Designing an antibody Fv against EthD

The target is the ethyl tert-butyl ether degradation protein EthD from Helotiales, possibly a single domain of it: MASQEIVVTLLYPATEKFDMNYYLTSHMATVEKQFTPTGLTKWQVVKAAPDTGYSTVCHLWFKSKEAADECFASAGNIMADIPNYTDVKPVTIGGQVVGGN

The starting Fv has a heavy chain (HC) and a light chain (LC), each numbered sequentially: VH: QVQLVQSGAEVKKPGASVKVSCKASGYTFTSYYMNWVRQAPGQGLEWMGNIRPRNGNTNYNEKFKNRVTMTRDTSTSTVYMELSSLRSEDTAVYYCARDRLGVIAYWGQGTLVTVSS VL: DIVMTQSPDSLAVSLGERATINCKSSQSLNGEFNYFAPLTWYQQKPGQPPKLLIYWASIRYSGVPDRFSGSGSGTDFTLTISSLQAEDVAVYYCQNDDITDSTFGGGTKVEIK

Predicted structure:
């Protein structure tokens, strides 16, 4: 039986300005508090290896596409916080989780 | 508070050039792109290009790339837009507008440039 | 180059009624999982610079009344004014705000019927 679970992955292009401490302790704390009731099930932040073209990668797992859509529809304050930690718009990919442990 | 104050109205003849200034205050000048947008009388908005004040890099609308130059002076927190080879069709209000991540909430007051013989 | 087409060119709506403005891009602005569509809505009154209403297709800018909402993805986007007020009489513009190549729609004039 296929899971409805999806992942949204945000890749932040390499930049001189990414405040990882603020991102982890303030931004992601807000994301977790606000998105968990609506269907965020896990998040994970990766400091990208040098020479990948990216500085930071964030994975967000949602119980369904509909849950993710609902989370982002009410995310004005979260989106408005982006300038506090970076000057780049993330590249976004995503899809259905089709395996894992 | 964020302010963008533009230079005053200009009257020019065809073939001349105009240089409009936009002085920024109330924020970190080098952290935001500055756009230039114009609006001819009774017409819609037209994007001309932008400049990144940190390094002076520009992106120009193809329509204007051979006639427009955008520069900045970080010591005075000022951006400039110069449009050359003016024509009557260039009569418009010219706006500067601060941009970060697609959030373009702060606009200058506009500078009317009138091109007439 | 992406062309932004607004419809209708003008719209007359009774006070308190819903106004709906459409904006169509010639190419998709975002994918299904990209919640950062570079589609922006502005309000402009005569003699004034544009005022930001909505960015990233659906995010209401601070201080913008709740009656304004944006929706859509891909090529089709909508600005909705749920209950038109007298102060909402203005011209509305959509924009594809790509840092390297930006394009405005042609505008939609909203009037009271």
């Amino acid at each position: 039986m296929a899971s409805q679970e999806i992942v949204v992955t945000l890749l932040y292009p390499a930049t001189e300005k990414f405040d990882m401490n603020y991102y982890l302790t303030s931004h992601m704390a807000t994301v977790e508090k606000q998105f968990t009731p609506t269907g965020l099930t896990k998040w994970q932040v990766v400091k990208a290896a040098p020479d990948t073209g990216y500085s930071t990668v964030c994975h967000l797992w949602f119980k369904s596409k509909e849950a993710a859509d609902e989370c982002f529809a009410s995310a004005g304050n979260i989106m408005a916080d982006i300038p506090n930690y970076t000057d780049v718009k993330p590249v976004t990919i995503g899809g259905q989780v089709v395996g894992g442990n | 508070q964020v302010q963008l104050v533009q230079s005053g109205a200009e009257v020019k003849k065809p073939g001349a050039s105009v240089k409009v200034s936009c002085k920024a205050s109330g924020y970190t000048f080098t952290s935001y792109y500055m756009n230039w947008v114009r609006q001819a009388p009774g017409q819609g908005l037209e994007w001309m290009g932008n400049i990144r004040p940190r390094n002076g890099n520009t992106n120009y609308n193809e329509k204007f790339k051979n006639r427009v130059t955008m520069t900045r002076d970080t010591s005075t927190s000022t951006v400039y837009m110069e449009l050359s080879s003016l024509r009557s069709e260039d009569t418009a209000v010219y706006y500067c507008a601060r941009d970060r991540l697609g959030v373009i909430a702060y606009w200058g007051q506009g500078t009317l440039v009138t091109v007439s013989s | 180059d992406i062309v932004m087409t607004q419809s209708p060119d003008s719209l007359a709506v009774s006070l308190g009624e819903r106004a709906t403005i459409n904006c169509k891009s010639s190419q998709s602005l975002n994918g299904e999982f990209n919640y950062f569509a570079p589609l922006t809505w502005y309000q402009q009154k005569p003699g004034q610079p544009p005022k930001l209403l909505i960015y990233w297709a659906s995010i209401r800018y601070s201080g913008v009344p709740d009656r304004f909402s944006g929706s859509g993805s891909g090529t089709d986007f909508t600005l909705t004014i749920s209950s038109l007020q007298a102060e909402d009489v203005a011209v509305y513009y959509c924009q594809n705000d790509d840092i390297t190549d930006s394009t405005f729609g042609g505008g939609t004039k909203v009037e009271i019927k």

All structures and binding effects here come from computer modelling, not from measurement.

Round 1 makes the mutation LC F33->G, which is predicted to diminish binding sharply. In the starting design, this CDR-L1 phenylalanine rests against target I6, K65, G94 and G95. Target glycines leave their backbone exposed, offering a surface that a flat ring can cover. Removing the ring presumably gives up that packing and loosens the loop, and the model finds no reliable placement for the variant. The starting design remains the current lead.

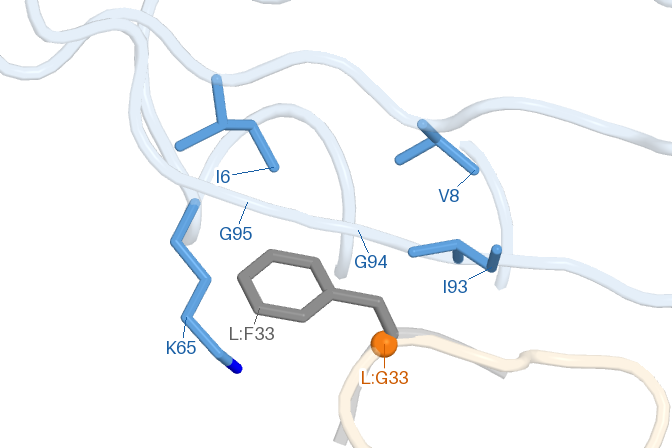
LC F33->G near target I6, K65, G94 and G95, with the old side chain in gray, the new one in orange and target residues in blue. Each close-up shows one of several predicted models, with close polar atoms joined by dashes; the text counts only contacts that most of the models share.

Round 2 tries LC F33->E, and computed binding falls steeply. Again the model cannot settle on a bound arrangement. Glutamate might seem a good partner for target K65, but it puts a charge where the ring covered I6 and two glycines. The site appears to value a broad packing surface over a possible ion pair, and the mutation is dropped.

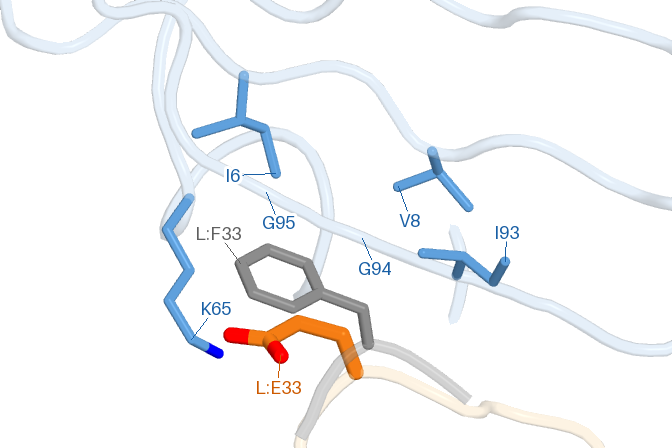
LC F33->E beside target I6, K65, G94 and G95.

Round 3 combines LC F33->Y and LC N34->D, a pair predicted to boost binding. Tyrosine keeps all the phenylalanine's packing partners, and aspartate lies against target T92 as asparagine did. Elsewhere, the LC E32 backbone gains a hydrogen bond to target K65 and HC L101 reaches target D87, while HC R100 stops packing against target P83. Both mutations preserve shape while adding polarity, but their contributions cannot be separated. This variant becomes the current lead.

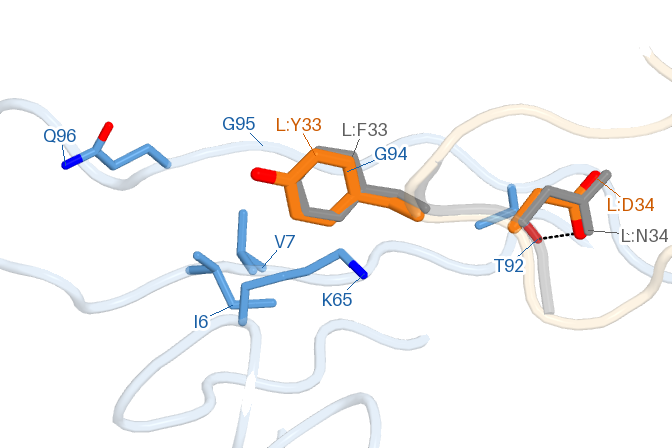
LC F33->Y and LC N34->D with target I6, K65, T92, G94 and G95.

Round 4 introduces HC L101->Y, LC D34->S and LC F36->E. Together they are predicted to be strongly deleterious. In the current lead, HC L101 in CDR-H3 touches target I82, P83, D87, V88 and K89, while LC F36 lies against M79, I82, K89 and P90. The variant has no dependable pose. A charge on that largely hydrophobic patch is a plausible cause, although the bulkier tyrosine or the serine replacing a contact with target T92 could also matter. None is kept.

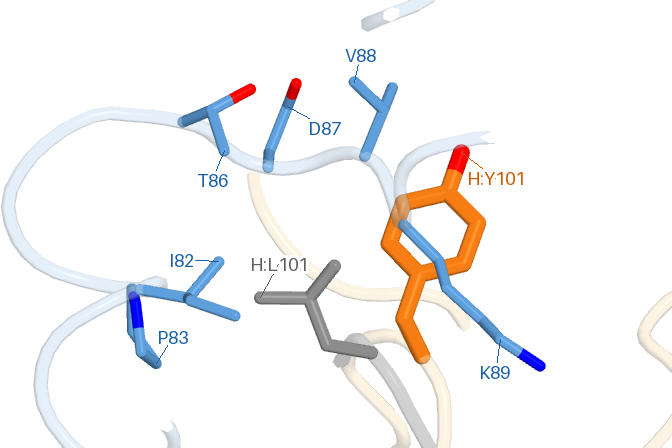
HC L101->Y, laid onto the earlier design's pose, near target I82, P83, D87, V88 and K89.

With LC Y35->M in round 5, computed binding goes down. The tyrosine hydrogen-bonds to target K65 and D69 and packs against A68, D69 and F72 of the same helix. Methionine keeps F72 and reaches M79, but it has no hydroxyl to supply those bonds. A new salt bridge between HC R54 and target D87 evidently does not compensate. The position seems to need both a ring and a polar tip, so tyrosine stays.

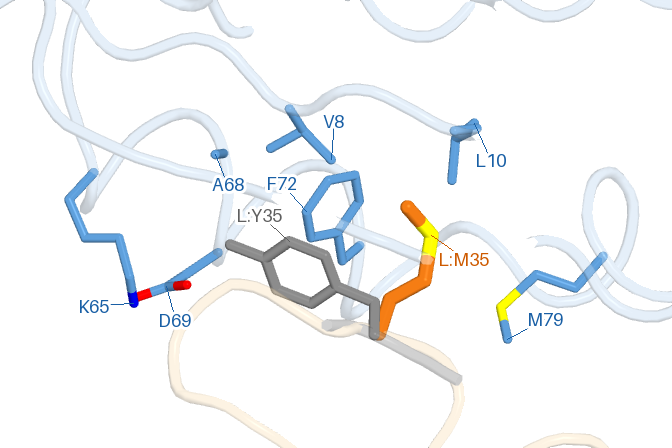
LC Y35->M among target K65, A68, D69, F72 and M79.

Round 6 tests HC R52->L, LC Y33->Q and LC W56->S, and computed binding drops a long way. HC R52 formed a salt bridge with target D87 at the start but has no stable contact in the current lead. The other mutations remove two aromatic rings, one over the target's G94 and G95, the other in CDR-L2 against its M79 and I82. Lost packing is a reasonable suspect, though the variant cannot be placed reliably and no single mutation can be blamed. The current lead stands.

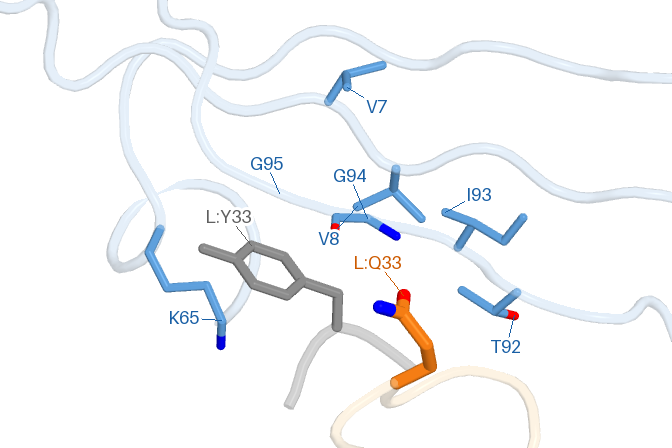
LC Y33->Q, laid onto the earlier design's pose, near target K65, T92, G94 and G95.

In round 7, HC G102->D is predicted to be beneficial. The glycine had no lasting contact, whereas aspartate packs against target K89. An acid suits a lysine's neighborhood, although no salt bridge appears. The surroundings also shift: HC Y32 hydrogen-bonds to target D87, and HC L101 makes a backbone-to-backbone hydrogen bond with it. HC R100 loses its packing on D87 and its bonds to the target backbone at P83 and T86. The gain may therefore reflect a reseated CDR-H3 as well as the new side chain. The mutation joins the current lead.

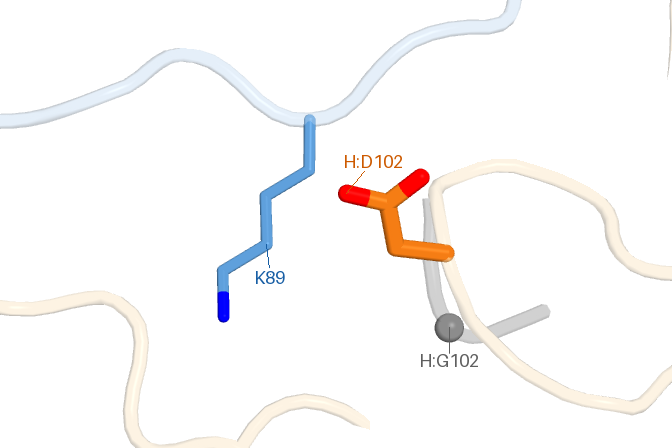
HC G102->D beside target K89, with the old binder laid onto the new pose.

Round 8 brings HC Y33->R, HC I104->F and LC P38->D, and the set is predicted to be roughly neutral. Neither HC position touches the target consistently, before or after. LC D38 forms a salt bridge with target K89, which the proline only grazed, and LC F36 gains target L10. However, LC Y35 loses its hydrogen bond to target K65. Gains and losses may cancel, and the set is not adopted.

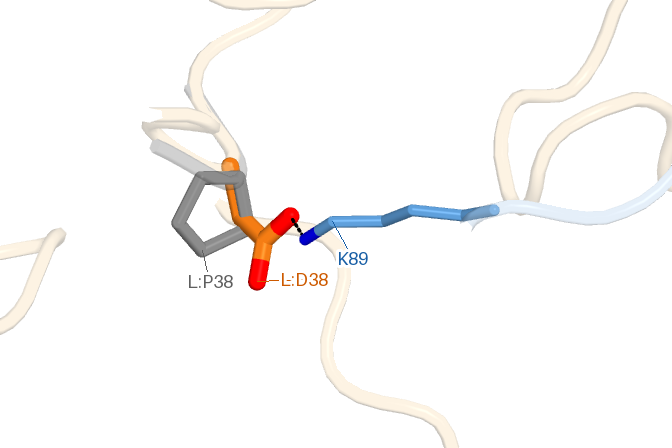
LC P38->D next to target K89.

In round 9, HC R54->Q, LC Y33->R and LC P38->R are predicted to diminish binding greatly. The residues at HC 54 and LC 38 hardly engage the target in either form. LC R33 keeps some packing but loses target G95 and brings a positive charge close to target K65. That lysine also loses its hydrogen bonds with LC E32 and LC Y35. Repulsion and the missing ring offer a likely explanation, though the mutations are not tested separately. All are discarded.

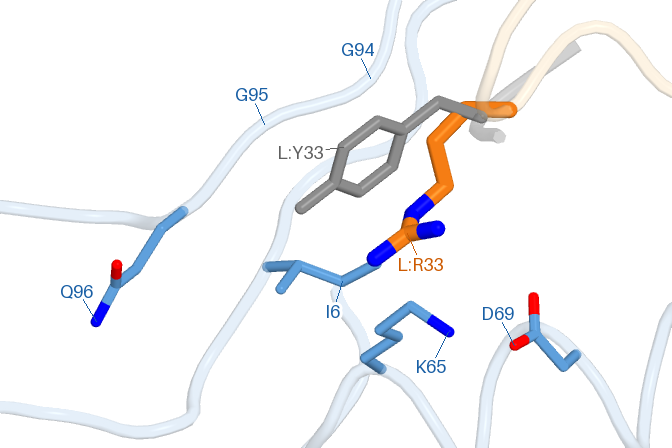
LC Y33->R near target I6, K65, D69, G94 and G95.

Round 10 isolates LC P38->D, and computed binding is essentially unchanged. The salt bridge to target K89 forms again, but two hydrogen bonds disappear: LC Y35 to target K65, and the LC F36 backbone to K89. An added ion pair need not help if it displaces existing interactions, as may happen here. The current lead keeps its proline.

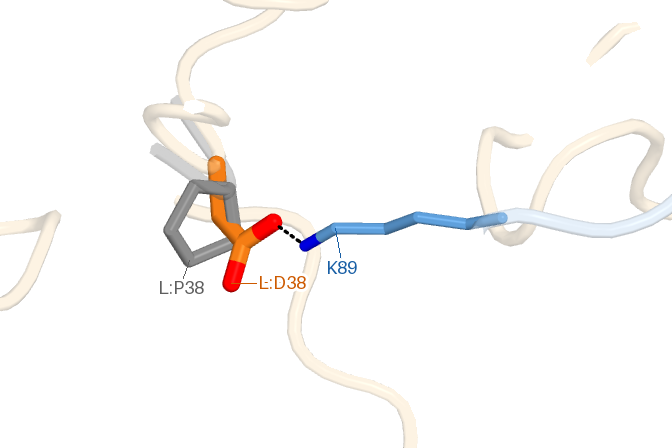
LC P38->D and target K89.

Round 11 pairs HC Y32->F with HC I104->F and is predicted to be deleterious. Without its hydroxyl, HC residue 32 in CDR-H1 cannot hydrogen-bond to target D87, and its packing there also disappears. HC residue 104 stays out of regular contact. Losing D87 may account for the decline, but an indirect effect of the larger residue at 104 cannot be excluded. The pair is set aside.

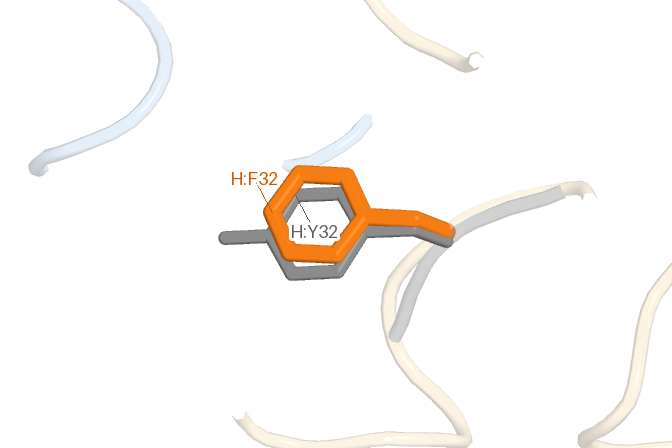
HC Y32->F, with the old binder laid onto the new pose and no target residue close enough to be drawn.

Round 12 makes HC Y32->F, HC R54->G and HC A105->D, and computed binding goes up. This time HC F32 stays against target D87, so the hydroxyl is dispensable in this setting. HC G54 gives up only a marginal contact with target E16, and HC D105 makes no persistent contact. HC R100 regains its hydrogen bond to the backbone of target P83, though it also approaches the like-charged K17. The contacts do not clearly explain the gain, and all three mutations enter the current lead together.

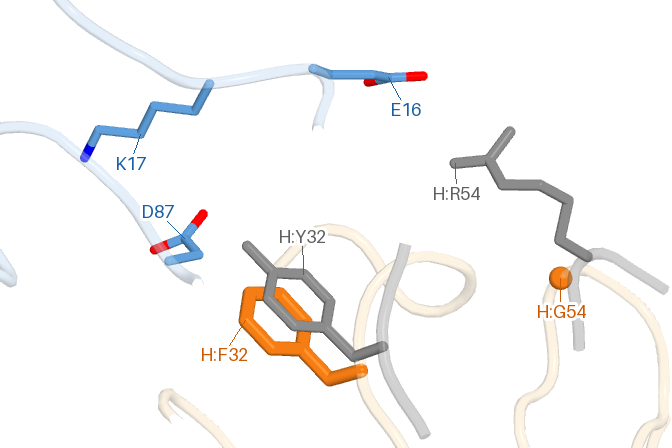
HC Y32->F and HC R54->G near target E16, K17 and D87.

For round 13, the mutations are LC Y35->R and LC F36->S, and the predicted loss of binding is large. Arginine bonds to the backbone of target F72 and packs on F72 and M79, but abandons A68 and D69. Serine retains the backbone bond to target K89 while losing M79, I82 and P90. New salt bridges form from HC D102 to target K89 and from LC E32 to target K65, while the HC R100 bridge to target D87 breaks. The new ion pairs seem a poor substitute for two fitted rings, and neither mutation is retained.

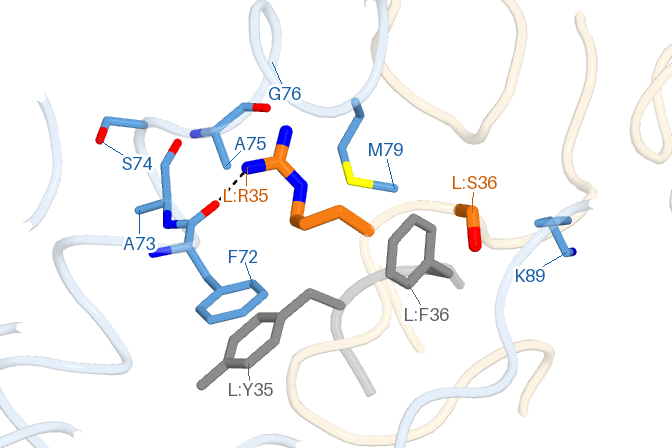
LC Y35->R and LC F36->S near target F72, G76, M79 and K89.

Round 14 applies HC R100->K, HC L101->I and LC D34->E. Though chemically conservative, they are predicted to be highly deleterious. HC R100 makes a salt bridge with target D87 and both packs on and hydrogen-bonds to P83, whereas lysine only brushes D87. Isoleucine loses target P83 and the backbone bond to D87, and the longer glutamate scarcely meets target T92. Exact shape and reach appear to matter, although the cost cannot be divided among the three. The current lead is unchanged.

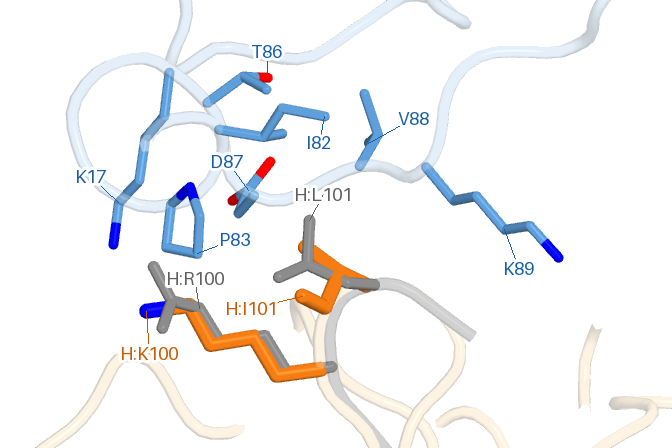
HC R100->K and HC L101->I near target K17, P83, D87 and V88.

Round 15 combines HC L101->F with LC Y33->G, and computed binding goes down sharply. No trustworthy pose emerges. Leucine had fitted against target P83, D87 and V88, and tyrosine had covered I6, K65, G94 and G95. Glycine at LC 33 was already very costly alone in round 1, so this result says little about phenylalanine at HC 101. Neither is carried forward.

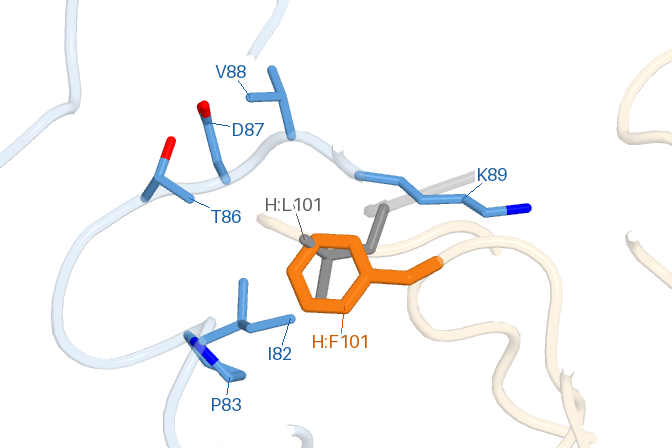
HC L101->F near target P83, D87, V88 and K89.

The best design overall comes from round 12, with a confidently modelled interface and much stronger predicted binding than the start. It carries HC Y32->F, R54->G, G102->D and A105->D, plus LC F33->Y and N34->D.

Its sequence is: VH: QVQLVQSGAEVKKPGASVKVSCKASGYTFTSFYMNWVRQAPGQGLEWMGNIRPGNGNTNYNEKFKNRVTMTRDTSTSTVYMELSSLRSEDTAVYYCARDRLDVIDYWGQGTLVTVSS VL: DIVMTQSPDSLAVSLGERATINCKSSQSLNGEYDYFAPLTWYQQKPGQPPKLLIYWASIRYSGVPDRFSGSGSGTDFTLTISSLQAEDVAVYYCQNDDITDSTFGGGTKVEIK

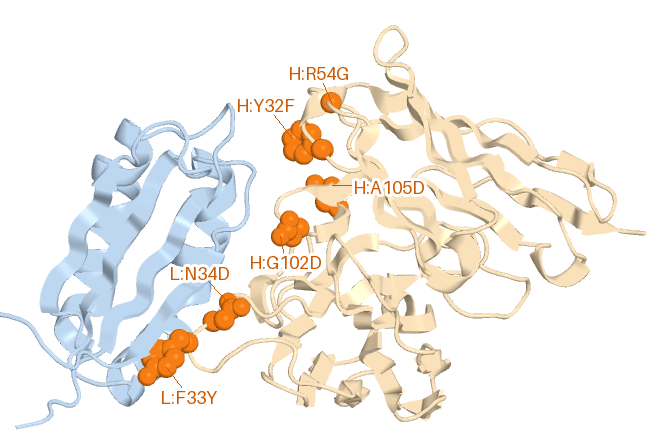
The whole final complex, with the target in pale blue, the binder in pale orange and side chains that differ from the start as orange spheres.

For this target, the predictions favor an aromatic CDR-L1: tyrosine or phenylalanine at LC 33 over target I6, K65, G94 and G95, and tyrosine at LC 35 to pack on F72 and hydrogen-bond to D69. They also favor keeping LC F36 and W56 against target M79, I82 and K89, and the short LC D34 at T92, although these positions were changed only in combinations.

In CDR-H3, the predictions favor aspartate at HC 102 beside target K89. With less direct evidence, they support keeping HC R100 and L101 along target P83, D87 and V88, with an aromatic ring at HC 32 against D87. They disfavor glycine or charged residues at LC 33, trading the interface rings for small or flexible side chains, and adding salt bridges at the expense of established packing and hydrogen bonds.